An antibody Fv against an Oxalobacteraceae STAS domain

Target STAS domain: MSFTPTSVFTHENATQQLAAGLAAIDAGQSAFAFNQTNSIDSSAVACMLAWQRHAQQRGVKLEFQQLPINLTNLIALYGVAEFL

Starting antibody: VH: DVQLQESGPSLVKPSQTLSLTCSVTGDSILYDMSSWIRKFPGNRLEYMGYVFGDLPPNYNPSLKSRISITRDTSKNQYYLDLNSVTTEDTATYYCANTARDYWGQGTLVTVSA VL: DIVLTQSPATLSVTPGNSVSLSCRASQSVGSYLHWYQQKSHESPRLLIKASSELMSGIPSRFSGSGSGTDFTLSINSVETEDFGMYFCQQVKSMPKTFGGGTKLEIK

Backbone model:
């Protein structure tokens, strides 16, 4: 069972996406699949960091799956891959 | 267009705290990386550290106990505090988001008695 | 810290000629290396990200190559606007260190 962010994941919906992912973690989900996400900005990276910290407080490490190349590139450019 | 602008003193005495402000217009800092970089005389660049999202601040180990980077998202500003400065901290200080290639104009801070 | 060694420190060139600038890392940084240009009295400008990806708005005479520890910035047919400092930066790990720079100057 996995949580899937929406196709647009930007500052315009980041607060809703953040809350949805936090609720998914609280419900026991640990797989986050980005297979439908294709429009992103830095807020997606910020939310991923927040989700991973929330999960770690519960002793869980999230698995981020099927990252689109533009998101992978943004994570690398920010140099925060080690926290995800 | 996004603009970053440094502000603060141009002269600081040794042992004091250097405090700078980065004012950001044209985009929110809330979900983005806020970093400081400095350029020493002689063209040496040093990455000082950043704050990004929900992460604890991440600092250059060489500055570890002396540096603080904080934000005020309601003002869309972020700040540098560098404690216990010496003349070796004389540099041009930049606020920047290097992943998006946004830089302030830089502000020269001289540490001198 | 990952040390980046840039060579040469100064490169004198006649406009129209081509040059190559070297950046060598003390340990592998994969492709996590950027190139910046900084002209006098200006802020740095990102030319090349991730070793070889040319930034939007940068002339095609600029190109980057390399991975791991050895990286090259190439400028075909140098123009007078290209003179200034060039820096590499690794972003694989903190601190995100810069090289010492190469000054490109008119011969």
């Amino acid at each position: 069972m996995s949580f899937t962010p929406t196709s647009v994941f930007t500052h315009e919906n980041a607060t809703q996406q953040l809350a949805a992912g936090l609720a998914a973690i609280d419900a026991g989900q640990s797989a986050f699949a980005f297979n439908q996400t294709n429009s992103i900005d830095s807020s997606a990276v910020a939310c991923m960091l927040a989700w991973q910290r929330h999960a770690q407080q519960r002793g869980v490490k999230l698995e981020f799956q099927q990252l689109p190349i533009n998101l992978t590139n943004l994570i690398a450019l920010y140099g925060v891959a080690e926290f995800l | 267009d996004v603009q970053l602008q440094e502000s603060g003193p141009s002269l600081v005495k040794p042992s004091q705290t250097l405090s700078l402000t980065c004012s950001v217009t044209g985009d929110s800092i809330l979900y983005d990386m806020s970093s400081w970089i400095r350029k020493f005389p002689g063209n040496r660049l040093e990455y000082m550290g950043y704050v990004f999202g929900d992460l604890p601040p991440n600092y250059n180990p060489s500055l570890k106990s002396r540096i603080s980077i904080t934000r005020d998202t309601s003002k869309n500003q972020y700040y540098l505090d560098l404690n216990s400065v010496t003349t070796e901290d004389t540099a041009t200080y930049y606020c920047a988001n290097t992943a998006r290639d946004y830089w302030g104009q830089g502000t020269l801070v001289t540490v001198s008695a | 810290d990952i040390v980046l060694t840039q060579s040469p420190a100064t490169l004198s060139v006649t406009p129209g000629n081509s040059v190559s600038l070297s950046c060598r890392a003390s340990q592998s940084v994969g492709s996590y290396l950027h190139w910046y240009q900084q002209k006098s009295h200006e802020s740095p400008r990102l030319l090349i990200k991730a070793s070889s990806e040319l930034m939007s708005g940068i002339p095609s005479r600029f190109s980057g190559s390399g991975s791991g520890t050895d990286f090259t910035l190439s400028i075909n047919s140098v123009e007078t606007e290209d003179f200034g400092m060039y820096f590499c930066q690794q972003v694989k790990s903190m601190p995100k260190t810069f090289g010492g720079g190469t000054k490109l100057e008119i011969k």

The site was mostly helical. Heavy-chain loops covered a largely nonpolar surface around target Ala14, Ala46, Leu49 and Tyr78, with Arg53 at one side, while the light chain met Ala76 and the Tyr78 backbone. Antibody residues are marked heavy or light and numbered sequentially along each chain; unmarked residues belong to the target. All structures and changes in binding described here were predicted, not measured.

1. The first candidate changed heavy aspartate 32 to leucine, at a CDR-H1 position that hydrogen-bonded to Tyr78. This was expected to lower affinity. Leucine only grazed Ser42, and the bond from heavy Tyr31 to Thr15 also disappeared. A hydrocarbon side chain presumably could not replace the polar link to Tyr78.

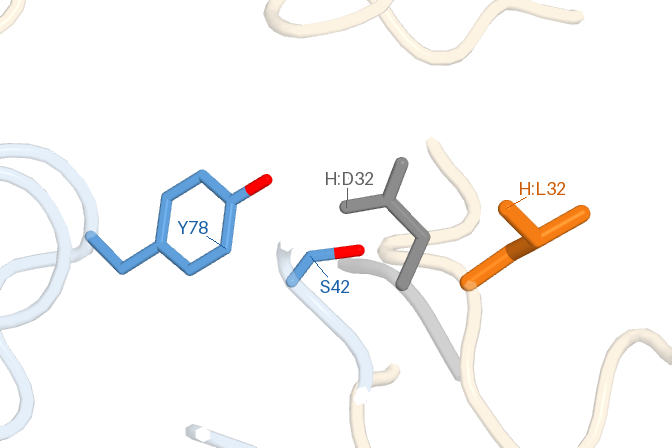
Heavy aspartate 32 to leucine near Ser42 and Tyr78, with the old side chain gray, the new one orange and target residues blue. These views use one predicted model apiece and draw its polar contacts as dashes; only those that persist from model to model count as bonds in the text.

2. Next came heavy tyrosine 31 to tryptophan. The tyrosine lay against Ala14, Ser43 and Ala46, hydrogen-bonding to Thr15 and, through the backbone, to Ser42. The predicted verdict was a large improvement, making this the current lead. Tryptophan gave up Ala46 and the Thr15 bond but added packing against His11, Thr15 and Cys47. The broader ring probably filled this patch more completely.

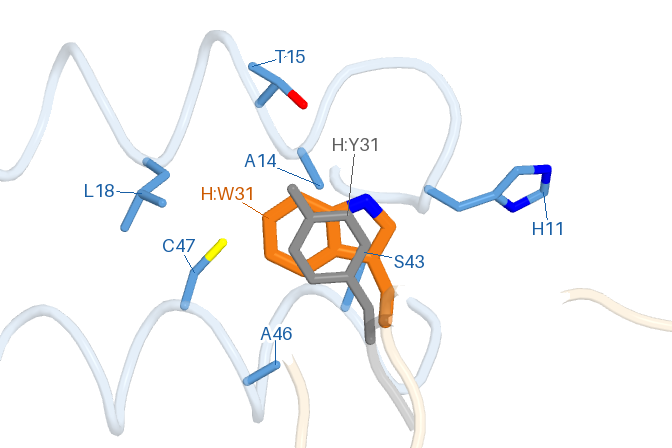
Heavy tyrosine 31 to tryptophan among His11, Ala14, Thr15, Ser43 and Cys47.

3. This candidate combined heavy aspartate 32 to phenylalanine, heavy phenylalanine 52 to tyrosine and light tyrosine 32 to asparagine. The original residues contacted, respectively, Tyr78; Val45, Ala46, Leu49 and Tyr78; and Ala76. It came out far behind the current lead in prediction. No reliable binding mode emerged, and no single mutation could be blamed.

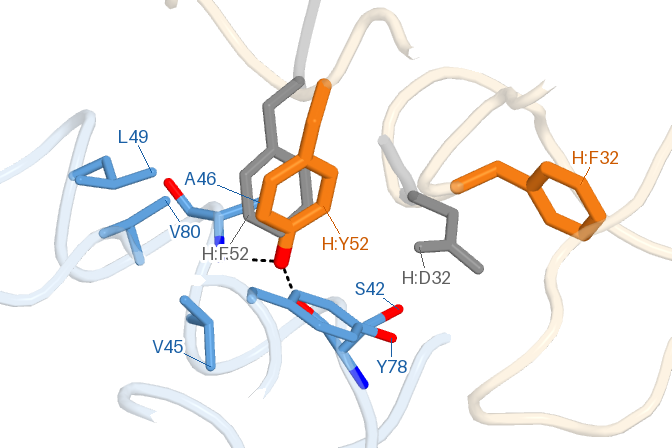
Heavy phenylalanine 52 to tyrosine and aspartate 32 to phenylalanine, with Val45, Leu49 and Tyr78.

4. Heavy aspartate 32 to glutamate lengthened a side chain that both bonded to and rested against Tyr78. The antibody likely ranked below the current lead as a binder. Glutamate kept that hydrogen bond and added one to Ser42, but lost the packing. Close fit seemed to matter as well as charge.

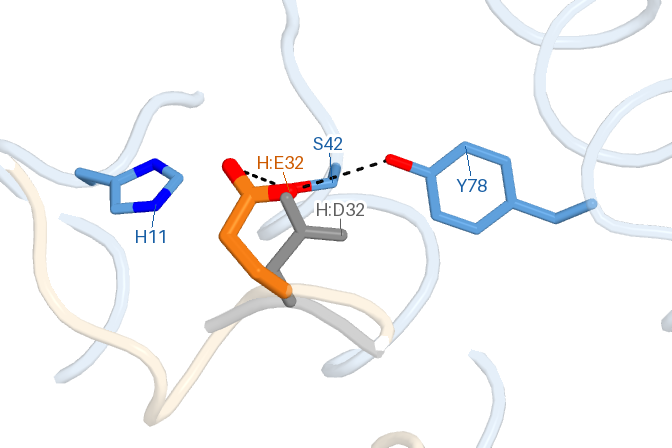
Heavy aspartate 32 to glutamate, with His11, Ser42 and Tyr78.

5. Heavy aspartate 32 to threonine, leucine 55 to arginine and asparagine 97 to aspartate came together. Heavy Asp32 held Tyr78, heavy Asn97 brushed it, and heavy Leu55 lay against Leu49, Ala50 and Arg53. The set produced much looser modelled binding. Threonine made no lasting contact, arginine met Leu49 and Phe83, and the new aspartate stayed marginal. Losing the Tyr78 bond plausibly contributed, as might placing positive charge near Arg53.

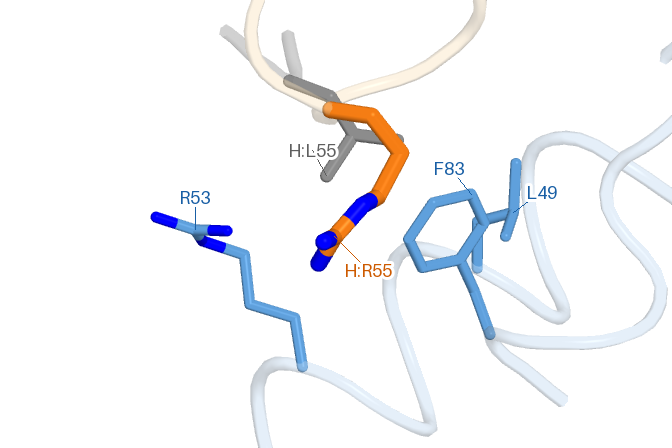
Heavy leucine 55 to arginine near Leu49, Arg53 and Phe83, with the old binder laid onto the new pose.

6. In CDR-H2, heavy phenylalanine 52 to glutamate joined leucine 55 to proline and proline 56 to leucine. Together the old residues covered the helix from Val45 to Arg53, plus Tyr78. Affinity was expected to fall sharply. The complex could not be placed with confidence; charge on a nonpolar surface and a reshaped loop were both possible causes.

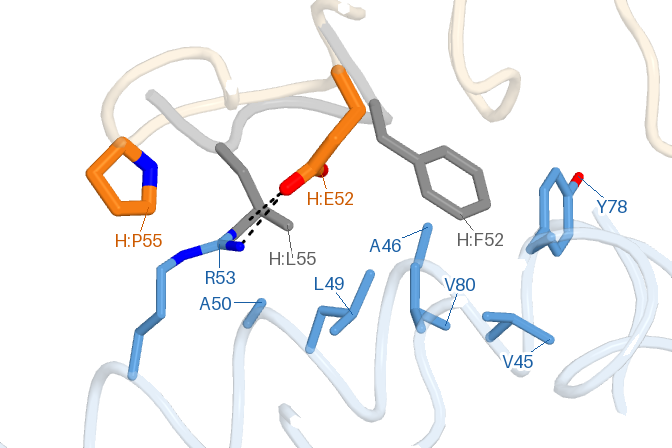
Heavy phenylalanine 52 to glutamate and leucine 55 to proline, with Val45, Leu49, Arg53 and Tyr78.

7. Heavy leucine 55 to tyrosine put a ring where leucine met Leu49, Ala50 and Arg53. The computed verdict was essentially no change, and the current lead stayed. Tyrosine retained Leu49 and Arg53, suggesting room for bulk but little reward for it.

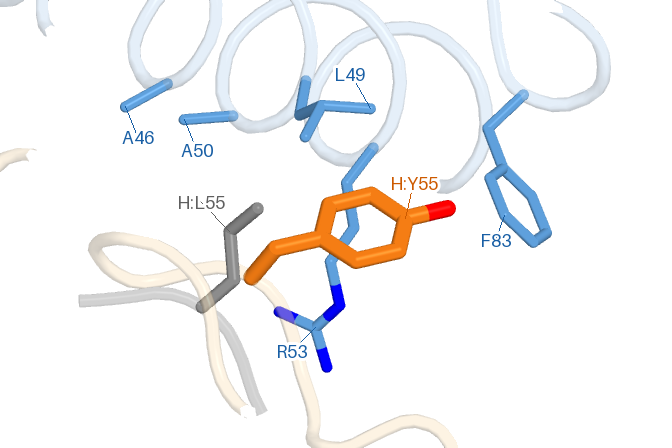
Heavy leucine 55 to tyrosine beside Leu49, Ala50 and Arg53.

8. This candidate carried heavy phenylalanine 52 to glutamine, glycine 53 to aspartate and leucine 55 to isoleucine. The phenylalanine and leucine flanked Leu49, while the glycine skimmed Ala46. It was predicted to come out far behind the current lead. Aspartate made a backbone hydrogen bond with Arg53 and isoleucine reached Val80 and Phe83, but glutamine kept only Leu49, and heavy Asp32 let go of Tyr78. Losing the ring may have contributed, though it was not isolated here.

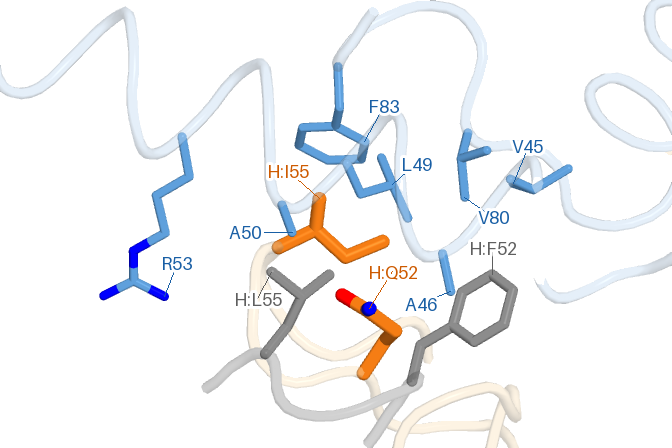
Heavy phenylalanine 52 to glutamine and leucine 55 to isoleucine, with Leu49, Arg53, Val80 and Phe83.

9. Heavy leucine 55 to phenylalanine again replaced the residue against Leu49, Ala50 and Arg53. The antibody likely ranked alongside the current lead, which was retained. The ring held Leu49 and exchanged the other contacts for Phe83, apparently an even trade.

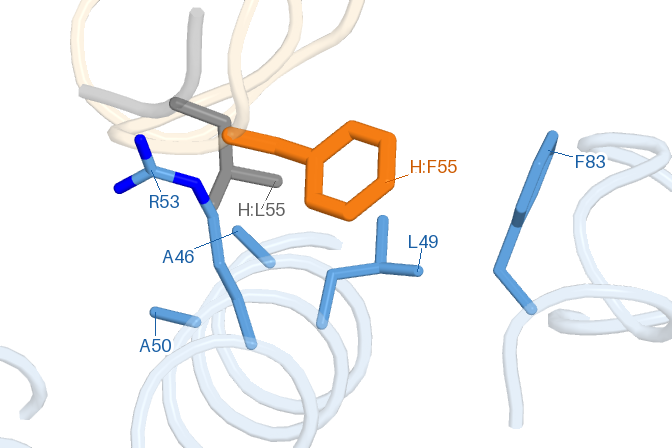
Heavy leucine 55 to phenylalanine, with Leu49, Arg53 and Phe83.

10. Heavy tryptophan 31 to leucine came with heavy alanine 99 to leucine and light serine 93 to asparagine. The tryptophan occupied the Ala14 patch, the alanine sat against Leu77 and Tyr78, and the serine grazed Glu82. Predicted binding was much looser, with no trustworthy pose. Removing the large ring was a plausible cause, but the other mutations could not be excluded.

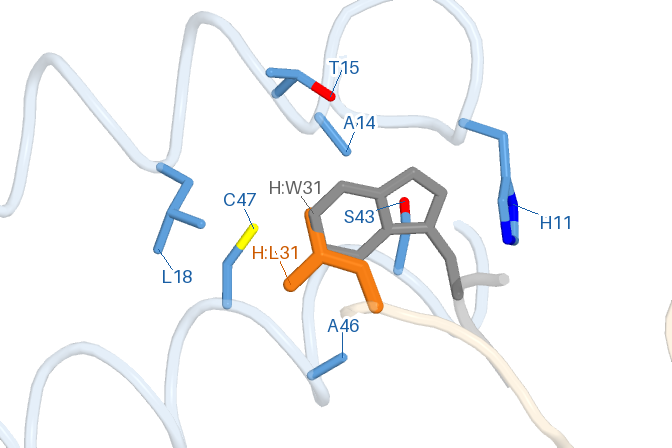
Heavy tryptophan 31 to leucine, with His11, Ala14, Thr15 and Cys47.

11. Heavy alanine 99 to valine modestly enlarged the CDR-H3 residue against Leu77 and Tyr78. It was expected to leave affinity about intact and was not carried forward. Valine kept both contacts, so a small branched group seemed to fit.

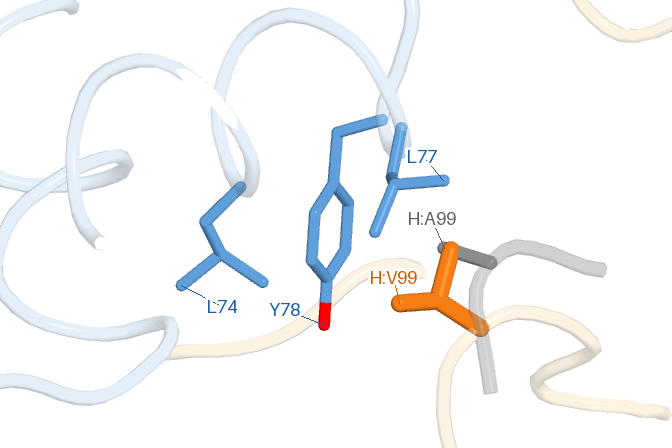
Heavy alanine 99 to valine beside Leu74, Leu77 and Tyr78.

12. Heavy alanine 99 to tryptophan placed an indole at the same Leu77 and Tyr78 contact. The predicted verdict was severe impairment. Tryptophan lay against Leu74 and Leu77, while heavy Asp32 left Tyr78 to bond with His11 and Ser42. The bulk probably pushed the antibody off Tyr78.

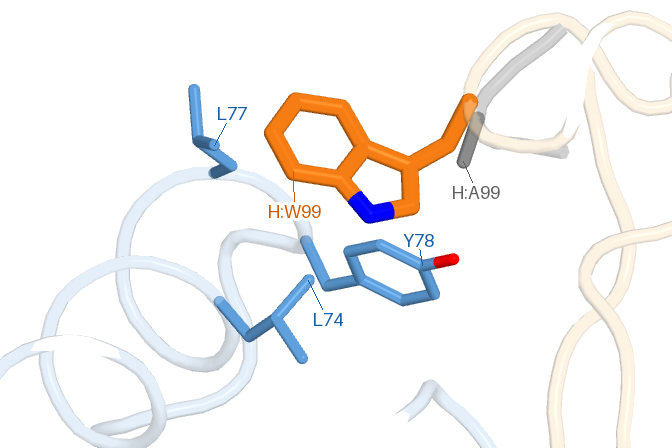
Heavy alanine 99 to tryptophan near Leu74, Leu77 and Tyr78, with the old binder laid onto the new pose.

13. Heavy methionine 33 to threonine shortened another side chain resting on Tyr78. In prediction it came out far behind the current lead. The pose was too uncertain to read, but threonine may have lacked methionine's flexible, nonpolar reach.

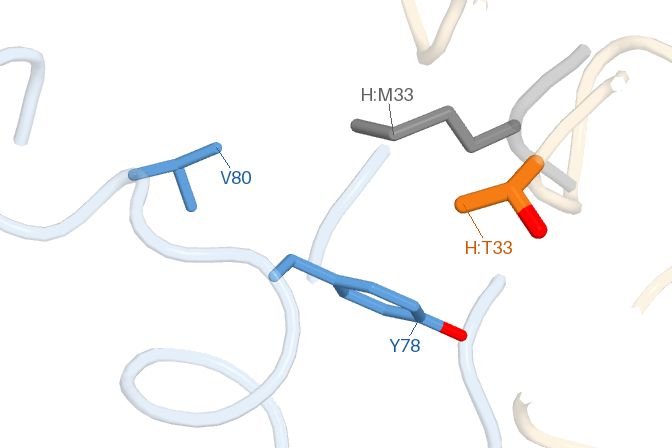
Heavy methionine 33 to threonine, with Tyr78 and Val80.

14. Light serine 93 to arginine altered a CDR-L3 residue that only brushed Glu82. The antibody likely ranked above the current lead as a binder, and replaced it. Arginine also made only glancing contact, so the contacts did not explain the gain; longer-range attraction to the carboxylate was one possibility.

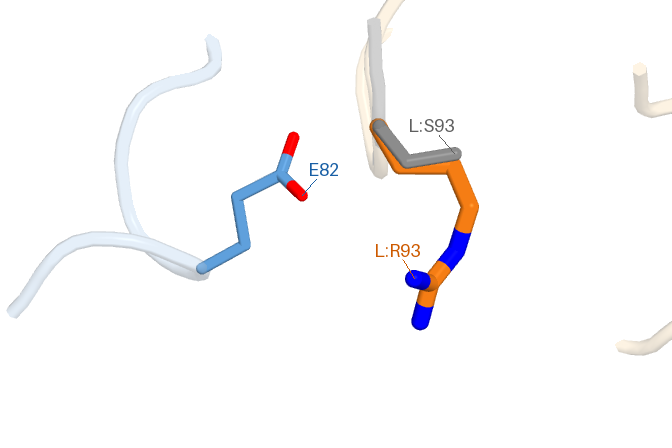
Light serine 93 to arginine near Glu82.

15. Heavy phenylalanine 52 to valine removed the ring spanning Val45, Ala46, Leu49 and Tyr78. This produced much looser computed binding. Valine reached only Ala46, heavy Trp31 lost its Ser42 bond, and heavy Asp32 lost Tyr78. The ring apparently both covered this surface and steadied the neighboring loop's contacts.

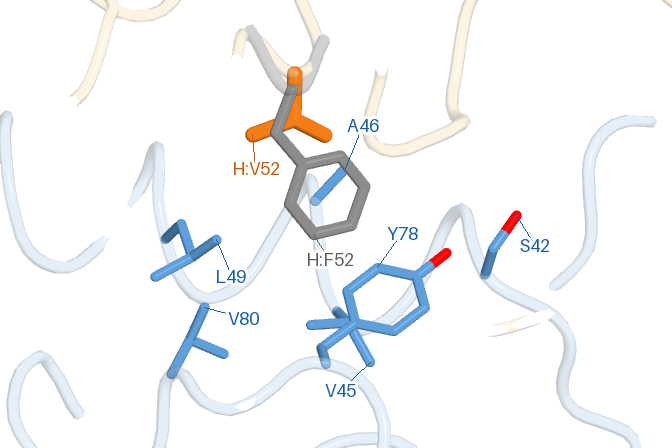
Heavy phenylalanine 52 to valine among Val45, Ala46, Leu49 and Tyr78.

16. Light lysine 96 to arginine changed a residue that bonded to the Tyr78 backbone and lay against Gly79. It was expected to lower affinity. Arginine bonded to both backbones, but the Gly79 packing and the backbone bond from light Met94 to Glu82 were lost. The wider guanidinium perhaps fitted this spot less well.

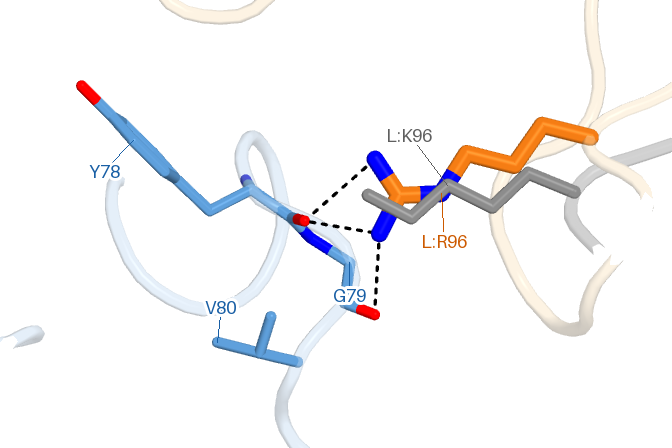
Light lysine 96 to arginine, with Tyr78, Gly79 and Val80.

17. Heavy tyrosine 50 to glycine, light lysine 49 to asparagine and light lysine 96 to arginine were combined. The tyrosine skirted Val80 and Phe83, framework light Lys49 touched Leu77, and light Lys96 held Tyr78 and Gly79. The modelled verdict was impairment. Glycine made no persistent contact, asparagine kept Leu77, and arginine again bonded to both backbones. Since that arginine was unfavorable alone, the other mutations remained hard to judge.

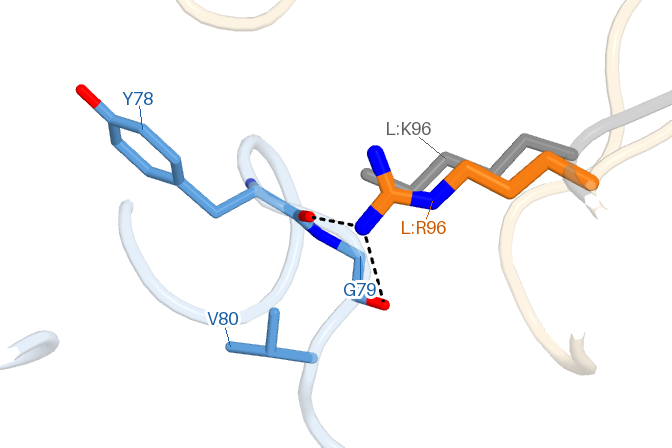
Light lysine 96 to arginine beside Tyr78 and Gly79.

18. This candidate joined light glutamate 53 to aspartate, lysine 92 to arginine and methionine 94 to serine. The glutamate grazed Asn73, the lysine grazed Glu82, and the methionine made a backbone bond with Glu82. It was predicted to come out ahead and became the current lead. Serine kept that bond and added a side-chain one, while arginine stayed peripheral and aspartate had no stable contact. The hydroxyl may have helped, but no variant isolated it.

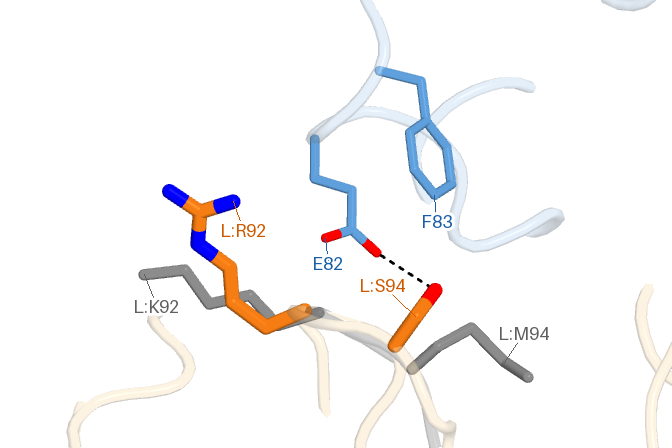
Light methionine 94 to serine and lysine 92 to arginine, with Glu82 and Phe83.

Candidate 18 was the best overall, carrying heavy Trp31 and light Asp53, Arg92, Arg93 and Ser94. It had a confidently modelled interface and was predicted to bind far better than the starting antibody.

Final antibody: VH: DVQLQESGPSLVKPSQTLSLTCSVTGDSILWDMSSWIRKFPGNRLEYMGYVFGDLPPNYNPSLKSRISITRDTSKNQYYLDLNSVTTEDTATYYCANTARDYWGQGTLVTVSA VL: DIVLTQSPATLSVTPGNSVSLSCRASQSVGSYLHWYQQKSHESPRLLIKASSDLMSGIPSRFSGSGSGTDFTLSINSVETEDFGMYFCQQVRRSPKTFGGGTKLEIK

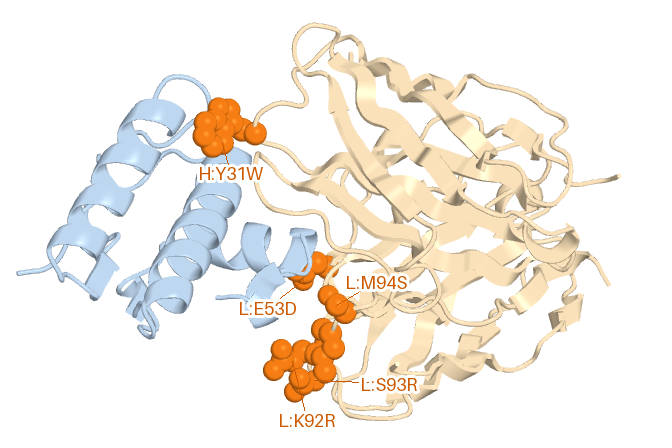
The final complex, with the target pale blue, the binder pale orange and side chains that differ from the start as orange spheres.

Against this target, the predictions favored two large aromatics: tryptophan at heavy 31 for the patch formed by His11, Ala14, Thr15, Leu18 and Cys47, and phenylalanine at heavy 52 across Val45, Ala46, Leu49 and Tyr78. Tyr78 was best enclosed by a short acid at heavy 32, methionine at heavy 33 and a small nonpolar residue at heavy 99, with lysine at light 96 bonding to its backbone. Heavy 55 accepted leucine or an aromatic. Near Glu82, arginine at light 93 was favored, as was serine at light 94 within its combination. The predictions argued against shrinking heavy 33 or 52, crowding heavy 99, putting arginine at light 96, and trading the fit around Tyr78 for extra hydrogen bonds.